User: The target is peptide chain release factor 2 from Sphingobacteriales.

Target sequence: MTYKEQYLYLKQKTADSYNLWIKAQNQLASDEDGFLNEQLWDNLEFSASDLQKSQNEFNKFCSIIRKGKFSAHDILGEQQACA

Starting antibody Fv, numbered sequentially along each chain: VH: QVQLVQSGAEVKKPGASVKVSCETSGYTFTDRSISWVRQAPGHGLEWMGWIYPGNGVTNYAQKLQGRVTMTTDTSTSTAYMELRSLRSDDTAVYYCARGLRGSGPFGYWGQGTLVTVSS VL: DIQMTQSPSSVSASVGDRVTITCRASQGNEIFFAWFQHKPGKAPKLLIYAASKLASGVPSRFSGSGSGTDFTLTISSLQPEDFATYYCQQSYNLRPTFGQGTRLEIK

Predicted structure:
């Protein structure tokens, strides 16, 4: 897997995890008895940990890129990549 | 009856490390994250980070990134917080805390562990 | 990180007074907003969660209100045991933060 392929994969994975976490928050907020529903809280807890895992992996990848002797833009093709 | 019981007070010199334990009971340890919160004398509460024992994922406060490590031992239902390269301004009472429900507000707290950093 | 600003920094009041403490968050949502009481030598105690819901075992003289970025804790009739420092907390994002605290003195 090239650096660009890994970047796009991690970026998409993080976006997907973020969307699931937002959905969990909205389900909790919109349910009349949501604060009493342990399953909605369990889902929120898991989705929060999953989002954090994805962010950690993305940040670790970006740390490796920044330590390289080349521009992240030049390797990944996005001006704000790993900024 | 959820309980969080912390290890005893520690006295350390600058540059050393400290590791505080938080033994949990009364719930399924892997189902909920554990947060660490500290309070220095004359200061407010400061969140340090959390760990989710279900998959070991951590999230650290930006100020402490690189100096803190949070771990768990599932066999003893115990969470650990290690703070390295101690400075005098790390003198504080350190608490472990668990959300009332999931990642909600911290409804359960340990008794606190005083860590004193002095030369 | 979400900035949390409490007002006032301290307040001195008599038993029976109505006390109001405010908290402003740079971003927020009432669902993930809480108030804590902290007494010397003890762990913090959750008073209010979801901005307005009373935690188990907390006296009804405590109430919370607010939405968006502005939140209020009210003690309707101050009691001697209410001497403490009070903290707001948000957990809207994955990185909870506390306000700087409000110290309440009983005259």
């Amino acid at each position: 897997m090239t650096y660009k392929e890994q970047y796009l994969y991690l970026k998409q994975k993080t976006a997907d995890s973020y969307n699931l976490w937002i959905k969990a928050q909205n389900q909790l907020a919109s349910d009349e008895d949501g604060f009493l529903n342990e399953q909605l809280w369990d889902n929120l807890e898991f989705s929060a940990s999953d989002l954090q895992k994805s962010q950690n992996e993305f940040n670790k990848f970006c740390s490796i890129i920044r330590k390289g002797k080349f521009s992240a833009h030049d390797i990944l093709g996005e001006q704000q990549a790993c900024a | 009856q959820v309980q969080l019981v912390q290890s005893g007070a520690e006295v350390k010199k600058p540059g050393a490390s400290v590791k505080v334990s938080c033994e949990t009971s009364g719930y399924t340890f892997t189902d909920r994250s554990i947060s660490w919160v500290r309070q220095a004398p004359g200061h407010g509460l400061e969140w340090m980070g959390w760990i989710y024992p279900g998959n070991g994922v951590t999230n650290y406060a930006q100020k402490l990134q690189g100096r803190v490590t949070m771990t768990t031992d599932t066999s003893t239902s115990t969470a650990y917080m290690e703070l390295r390269s101690l400075r005098s301004d790390d003198t504080a009472v350190y608490y472990c805390a668990r959300g009332l429900r999931g990642s909600g507000p911290f409804g359960y707290w340990g008794q606190g562990t005083l860590v004193t950093v002095s030369s | 990180d979400i900035q949390m600003t409490q007002s006032p920094s301290s307040v001195s009041a008599s038993v029976g007074d109505r006390v109001t403490i405010t908290c402003r968050a740079s971003q927020g949502n009432e669902i993930f907003f809480a108030w804590f009481q902290h007494k010397p030598g003890k762990a913090p105690k959750l008073l209010i969660y979801a901005a307005s819901k009373l935690a188990s075992g907390v006296p009804s003289r405590f109430s919370g209100s607010g939405s968006g970025t502005d939140f209020t804790l009210t003690i309707s009739s101050l009691q001697p045991e209410d001497f403490a420092t009070y903290y707001c907390q948000q957990s809207y994002n994955l990185r909870p933060t506390f306000g700087q605290g409000t110290r309440l003195e009983i005259k």

Expert: All structures here are computed models, so every binding outcome is a prediction rather than a measurement.

User: What happens with heavy-chain Tyr52→Val/Asn59→Thr/Ser103→Gly and light-chain Leu94→Glu?

Expert: On the target, these residues respectively pack against Glu45 and Ser49, hydrogen-bond to Gln52, hydrogen-bond to Glu45, and rest against Trp21, Ala48, Leu51 and Gln52. Predicted affinity is far lower, with no reliable pose. Burying a charge in that last, largely hydrophobic patch may contribute. The start remains the reference.

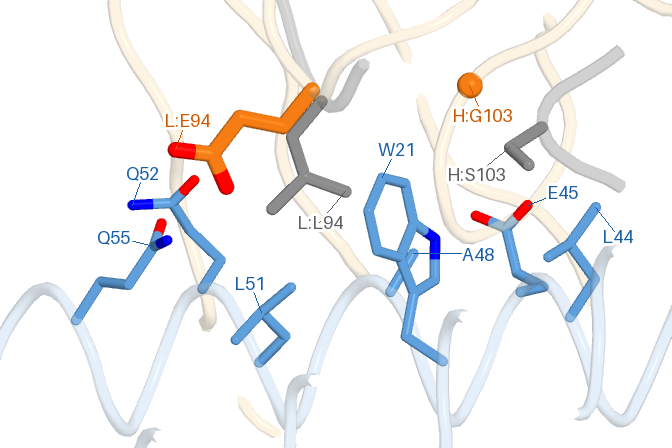
Light-chain Leu94→Glu and heavy-chain Ser103→Gly on the earlier pose near target Trp21 and Glu45, with old side chains gray, new ones orange and target residues blue. Only one of the repeated predictions is pictured each time, with dashes for its possible hydrogen bonds; a bond that most other predictions lack is treated as absent in the text.

User: And heavy-chain Ser33→Thr/Tyr52→Trp/Ser103→Asn with light-chain Leu94→Glu?

Expert: Both serines hydrogen-bond to target Glu45, beside the tyrosine, while the leucine covers the Trp21 patch. The candidate is predicted to bind more weakly. Its placement is uncertain, though crowding around Glu45 is a possible cause.

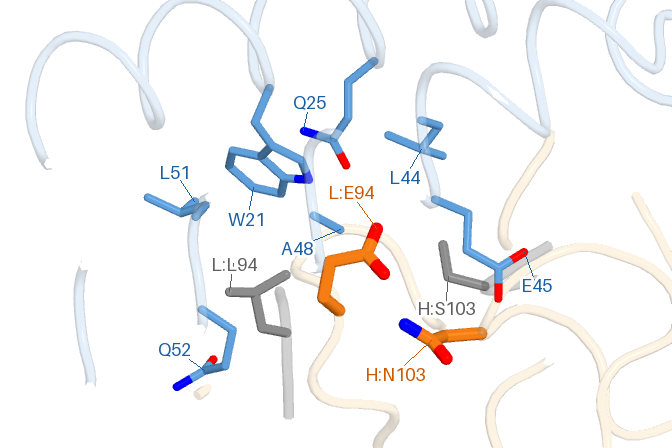
Light-chain Leu94→Glu and heavy-chain Ser103→Asn near target Trp21, Glu45 and Leu51.

User: What about heavy-chain Gly102→Leu/Gly104→Thr with light-chain Phe32→Leu?

Expert: The CDR-H3 glycines graze target Trp41, and the phenylalanine packs against target Gln25, Leu28, Trp41 and Leu44. This is computed to be very unfavorable, and no dependable complex emerges. Losing the ring or stiffening the loop could be responsible.

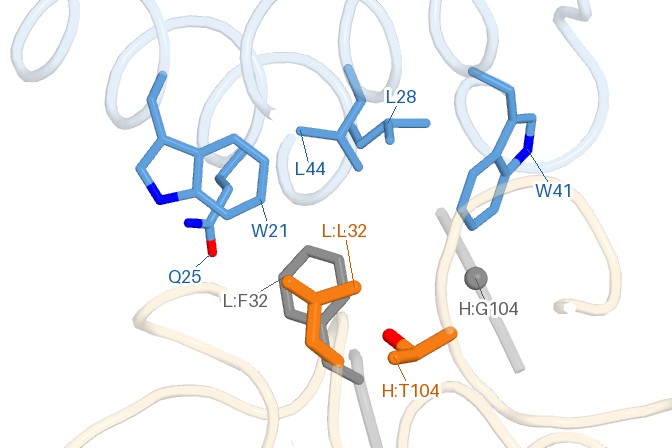
Light-chain Phe32→Leu and heavy-chain Gly104→Thr near target Leu28, Trp41 and Leu44.

User: Light-chain Leu94→Phe alone?

Expert: This CDR-L3 leucine sits against target Trp21, Ala48, Leu51 and Gln52. The mutation is predicted to be deleterious. The ring keeps those partners, but light-chain Phe32 loses target Leu28 and light-chain Tyr92 loses its hydrogen bond to target Gln25, suggesting that the bulk displaces neighboring loops.

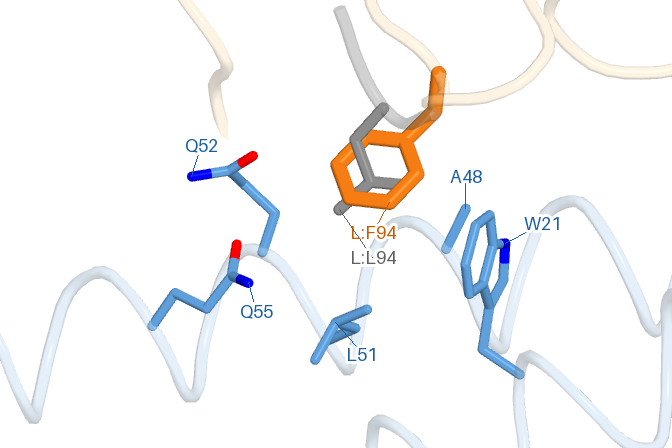
Light-chain Leu94→Phe beside target Trp21, Ala48, Leu51 and Gln52.

User: How does light-chain Tyr92→Pro fare?

Expert: The tyrosine's backbone hydrogen-bonds to target Gln25. The candidate is predicted to bind more tightly and becomes the reference. Proline drops that bond and only brushes target Trp21, so the contacts leave the gain unexplained.

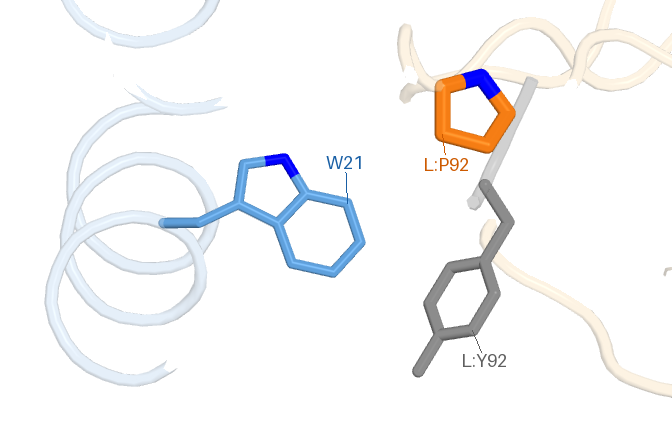
Light-chain Tyr92→Pro near target Trp21, with the old binder overlaid on the new pose.

User: What of heavy-chain Asp31→Arg/Asn55→Asp with light-chain Pro92→Tyr?

Expert: The aspartate grazes target Glu45, the asparagine hydrogen-bonds to target Ser49, and the proline brushes target Trp21. The combination is predicted to be neutral, so the reference stands. The arginine only skims target Asp42 and Glu45, the Ser49 bond persists, and the Gln25 bond returns. Small effects may cancel.

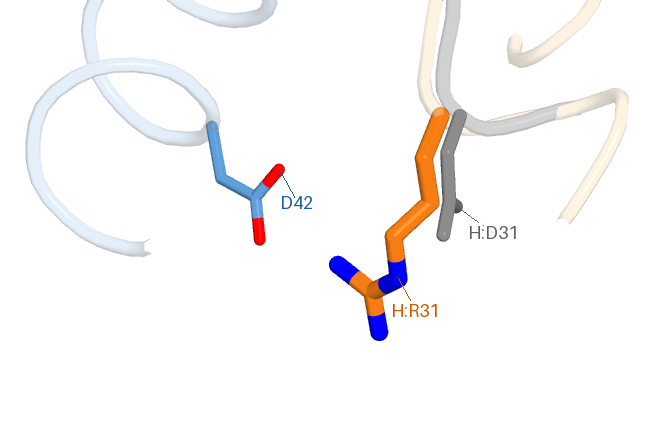
Heavy-chain Asp31→Arg near target Asp42.

User: And heavy-chain Tyr52→Trp/Arg101→Val with light-chain Leu94→Ser?

Expert: The tyrosine lies on target Glu45 and Ser49. The arginine pairs with target Glu38 and packs on Leu36 and Trp41, while the leucine covers target Trp21, Ala48 and Leu51. Predicted affinity falls sharply, without a trustworthy pose. The smaller valine and serine probably leave hydrophobic surface uncovered.

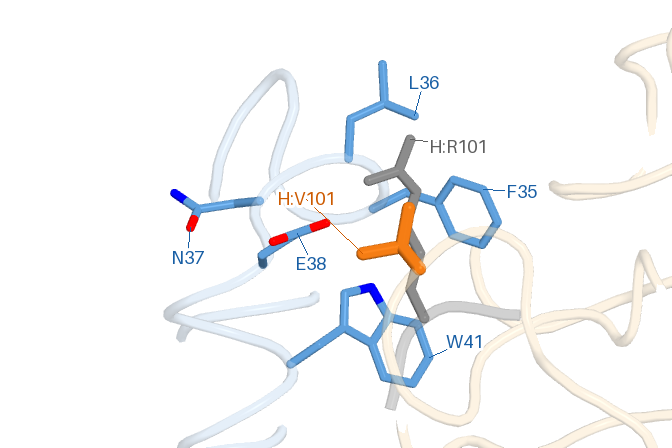
Heavy-chain Arg101→Val near target Leu36, Glu38 and Trp41.

User: What about heavy-chain Asp31→Arg/Arg101→Gln with light-chain Ile31→Leu?

Expert: The aspartate barely reaches target Glu45, the arginine forms a salt bridge with target Glu38, and the isoleucine contacts target Ala29 and Phe35. This candidate is superior by the score and becomes the reference.

Heavy-chain Arg31 now bridges target Glu38 and Asp42, although heavy-chain Arg32 loses Glu38. The glutamine packs on target Phe35 and Trp41, and the leucine adds target Leu28. Charge matching and fuller packing may both help, but no mutation is isolated.

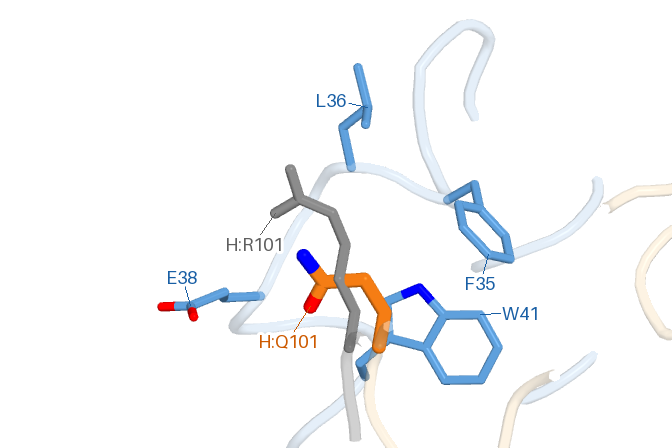
Heavy-chain Arg101→Gln near target Phe35, Glu38 and Trp41.

User: How about heavy-chain Asn55→Asp/Ser103→Glu/Phe106→Arg with light-chain Pro92→Tyr?

Expert: The asparagine hydrogen-bonds to target Ser49 and the serine to target Glu45; the phenylalanine and proline make no lasting contact. The set is predicted to be beneficial and is carried forward as the reference.

The aspartate keeps the Ser49 bond, while the other new residues touch the target lightly or not at all. Heavy-chain Arg32 regains target Glu38 as heavy-chain Arg31 releases it, so the benefit may come indirectly from loop rearrangement.

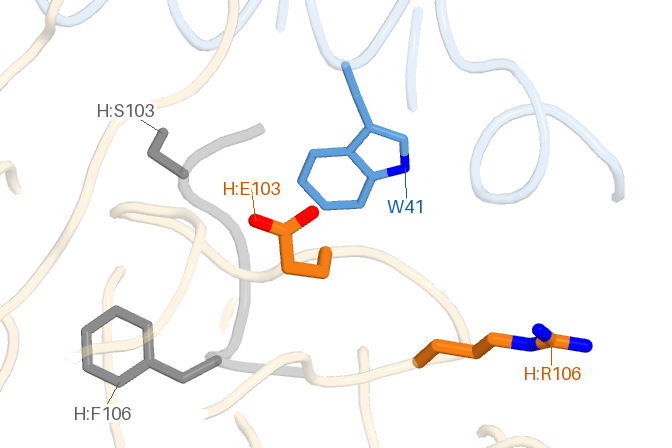
Heavy-chain Ser103→Glu/Phe106→Arg near target Trp41, with the old binder overlaid on the new pose.

User: What happens with heavy-chain Ser33→Leu/Tyr52→Leu/Glu103→Lys and light-chain Tyr49→Val?

Expert: On the target, these residues respectively hydrogen-bond to Glu45, cover Glu45, Phe46 and Ser49, graze Trp41, and pack on Phe35. The candidate is predicted to bind much more weakly. Heavy-chain Leu33 keeps only the backbone bond to target Glu45, and heavy-chain Leu52 no longer covers it, probably leaving that carboxylate poorly accommodated.

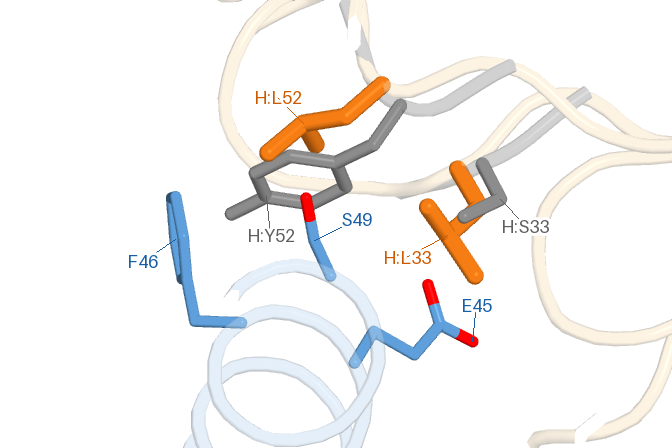
Heavy-chain Tyr52→Leu/Ser33→Leu beside target Glu45, Phe46 and Ser49.

User: And heavy-chain Trp50→Tyr with light-chain Phe32→Gln/Tyr49→Gln?

Expert: These aromatics rest, respectively, on target Gln52, the target's Leu28, Trp41 and Leu44 cluster, and target Phe35. The change is computed to be strongly unfavorable. Light-chain Gln32 hydrogen-bonds to target Gln25 but leaves the cluster, and the new tyrosine scarcely reaches target Gln52. A polar bond apparently cannot replace the lost packing.

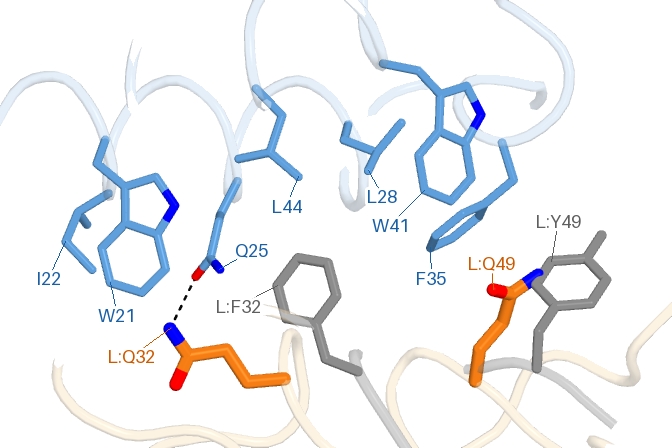
Light-chain Phe32→Gln/Tyr49→Gln near target Gln25, Leu28, Phe35 and Trp41.

User: Light-chain Phe32→Trp alone?

Expert: The phenylalanine contacts target Gln25, Leu28, Trp41 and Leu44. Predicted affinity is essentially unchanged, and the reference stays. Tryptophan keeps that packing and adds a hydrogen bond to Gln25, suggesting that aromatic coverage is what matters.

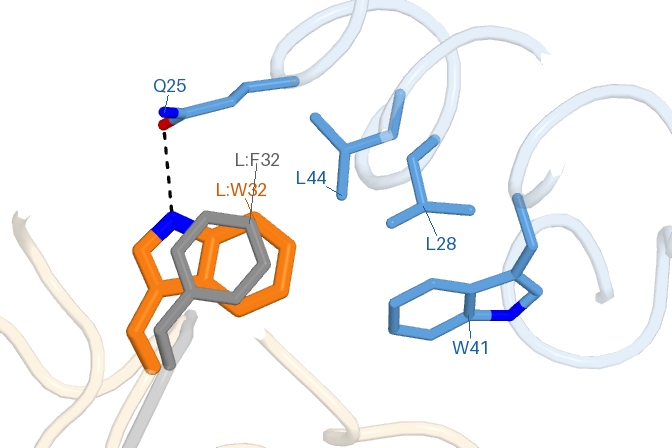
Light-chain Phe32→Trp against target Gln25, Leu28, Trp41 and Leu44.

User: What about heavy-chain Tyr52→Trp/Gly104→Tyr with light-chain Asn93→His?

Expert: The tyrosine covers target Glu45, Phe46 and Ser49, the glycine skims target Phe35 and Trp41, and the asparagine brushes target Trp21. The candidate is inferior by the score. The tryptophan hydrogen-bonds to Glu45 but leaves Phe46. The new tyrosine packs on Phe35, which light-chain Leu31 loses, so added bulk may displace existing contacts.

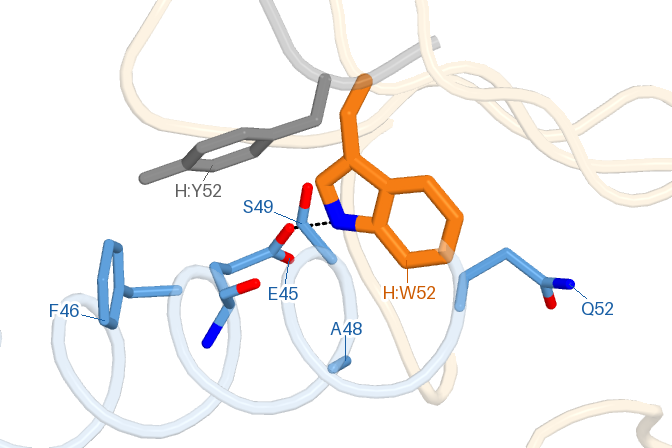
Heavy-chain Tyr52→Trp near target Glu45, Phe46, Ser49 and Gln52.

User: And light-chain Leu31→Phe?

Expert: This CDR-L1 leucine touches target Ala29 and Phe35. The mutation is predicted to be neutral and is not retained. Phenylalanine keeps both partners, so the site seems to accept either hydrophobic shape.

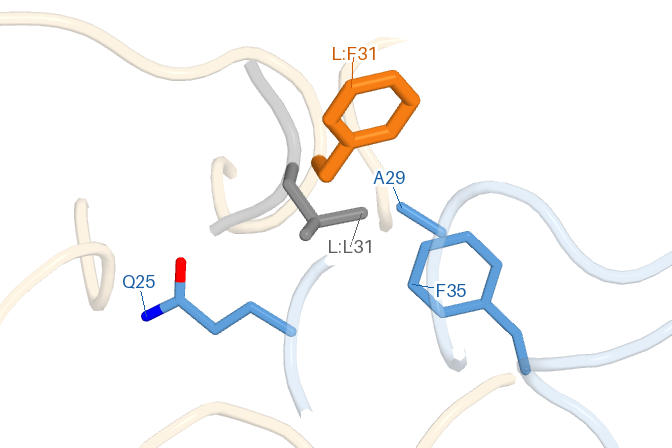
Light-chain Leu31→Phe beside target Ala29 and Phe35.

User: How does heavy-chain Ser33→Phe/Gly102→Arg with light-chain Phe32→Arg fare?

Expert: The serine hydrogen-bonds to target Glu45, the glycine grazes target Trp41, and the phenylalanine covers the cluster around it. Predicted affinity is far lower. The pose shifts and none of the new residues holds a stable contact, plausibly because polar and hydrophobic anchors are both removed.

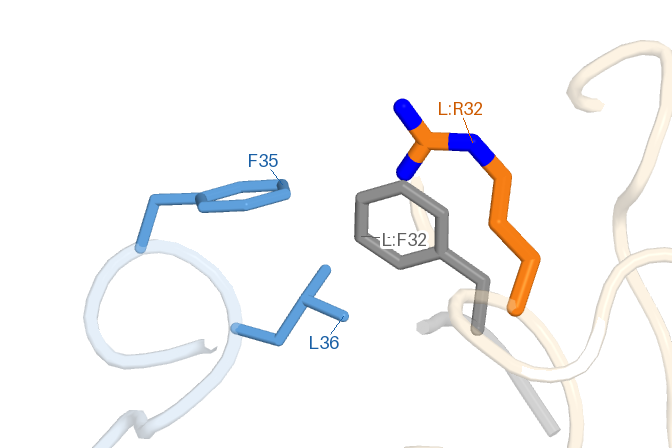
Light-chain Phe32→Arg near target Phe35 and Leu36, with the old binder overlaid on the new pose.

User: What of heavy-chain Arg32→Ser/Glu103→Gln/Gly104→Ala with light-chain Lys53→Met?

Expert: The arginine bridges target Glu38 and Asp42, the glutamate and glycine skim target Trp41, and the lysine lies on target Phe35. This is predicted to be deleterious. Serine forfeits the salt bridges, and heavy-chain Gln101 loses its contact with target Trp21. Both losses may outweigh a new bridge from heavy-chain Arg98 to target Glu38.

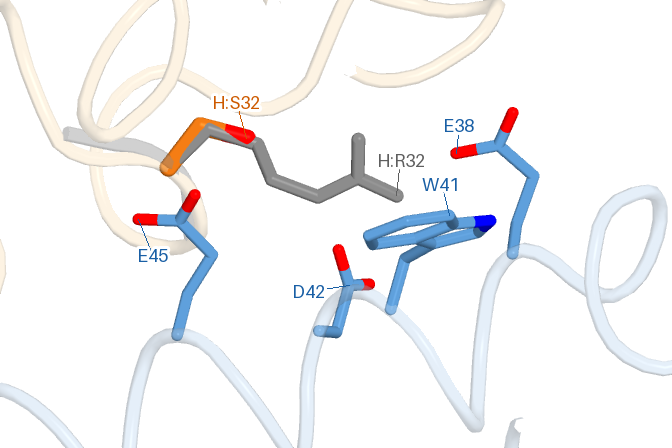
Heavy-chain Arg32→Ser near target Glu38, Trp41, Asp42 and Glu45.

User: And heavy-chain Gly102→Asn/Gly104→Arg/Pro105→Leu?

Expert: The glycines lightly touch target Trp41, and the proline packs on target Leu36. The candidate is predicted to bind more weakly. The leucine keeps Leu36 and the arginine adds packing on target Phe35 and Leu36, so the contacts do not explain the decline; the loop's shape may depend on glycine and proline.

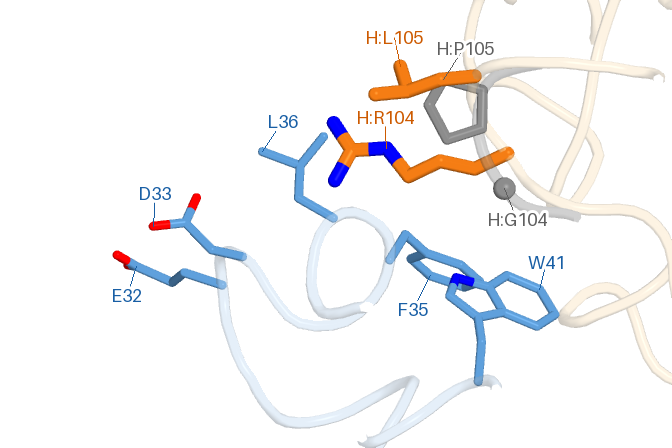
Heavy-chain Gly104→Arg/Pro105→Leu near target Phe35, Leu36 and Trp41.

User: Which design is best overall?

Expert: It carries heavy-chain Asp31→Arg/Asn55→Asp/Arg101→Gln/Ser103→Glu/Phe106→Arg and light-chain Ile31→Leu, with light-chain Tyr92 restored. It is predicted to bind far more tightly than the start, with a confidently modeled interface.

Final sequence: VH: QVQLVQSGAEVKKPGASVKVSCETSGYTFTRRSISWVRQAPGHGLEWMGWIYPGDGVTNYAQKLQGRVTMTTDTSTSTAYMELRSLRSDDTAVYYCARGLQGEGPRGYWGQGTLVTVSS VL: DIQMTQSPSSVSASVGDRVTITCRASQGNELFFAWFQHKPGKAPKLLIYAASKLASGVPSRFSGSGSGTDFTLTISSLQPEDFATYYCQQSYNLRPTFGQGTRLEIK

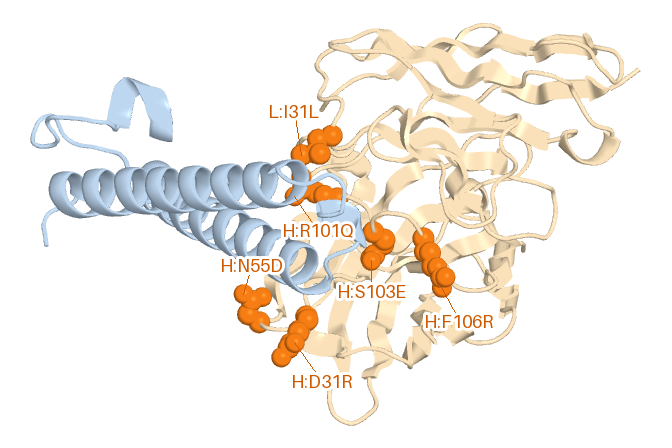
The final complex, with the target pale blue, the binder pale orange and side chains differing from the start as orange spheres.

User: What does this target want from a binder?

Expert: The predictions favor heavy-chain arginines at 31 and 32 facing the target's acidic Glu38 and Asp42. Around target Glu45 and Ser49, they favor heavy-chain Ser33 as a small hydrogen-bonding residue and Tyr52 as cover, with heavy-chain Trp50 and Asn59 meeting target Gln52.

On the light chain, they favor an aromatic at 32 over target Leu28, Trp41 and Leu44, a hydrophobic residue at 31 against target Phe35, and leucine at 94 beside target Trp21 and Leu51.

They disfavor polar or charged replacements at light-chain 32 and 94, extra bulk at light-chain 94 or heavy-chain 33, and replacing heavy-chain Gly102 or Gly104. Most of these warnings come from combined mutations, so individual effects remain uncertain.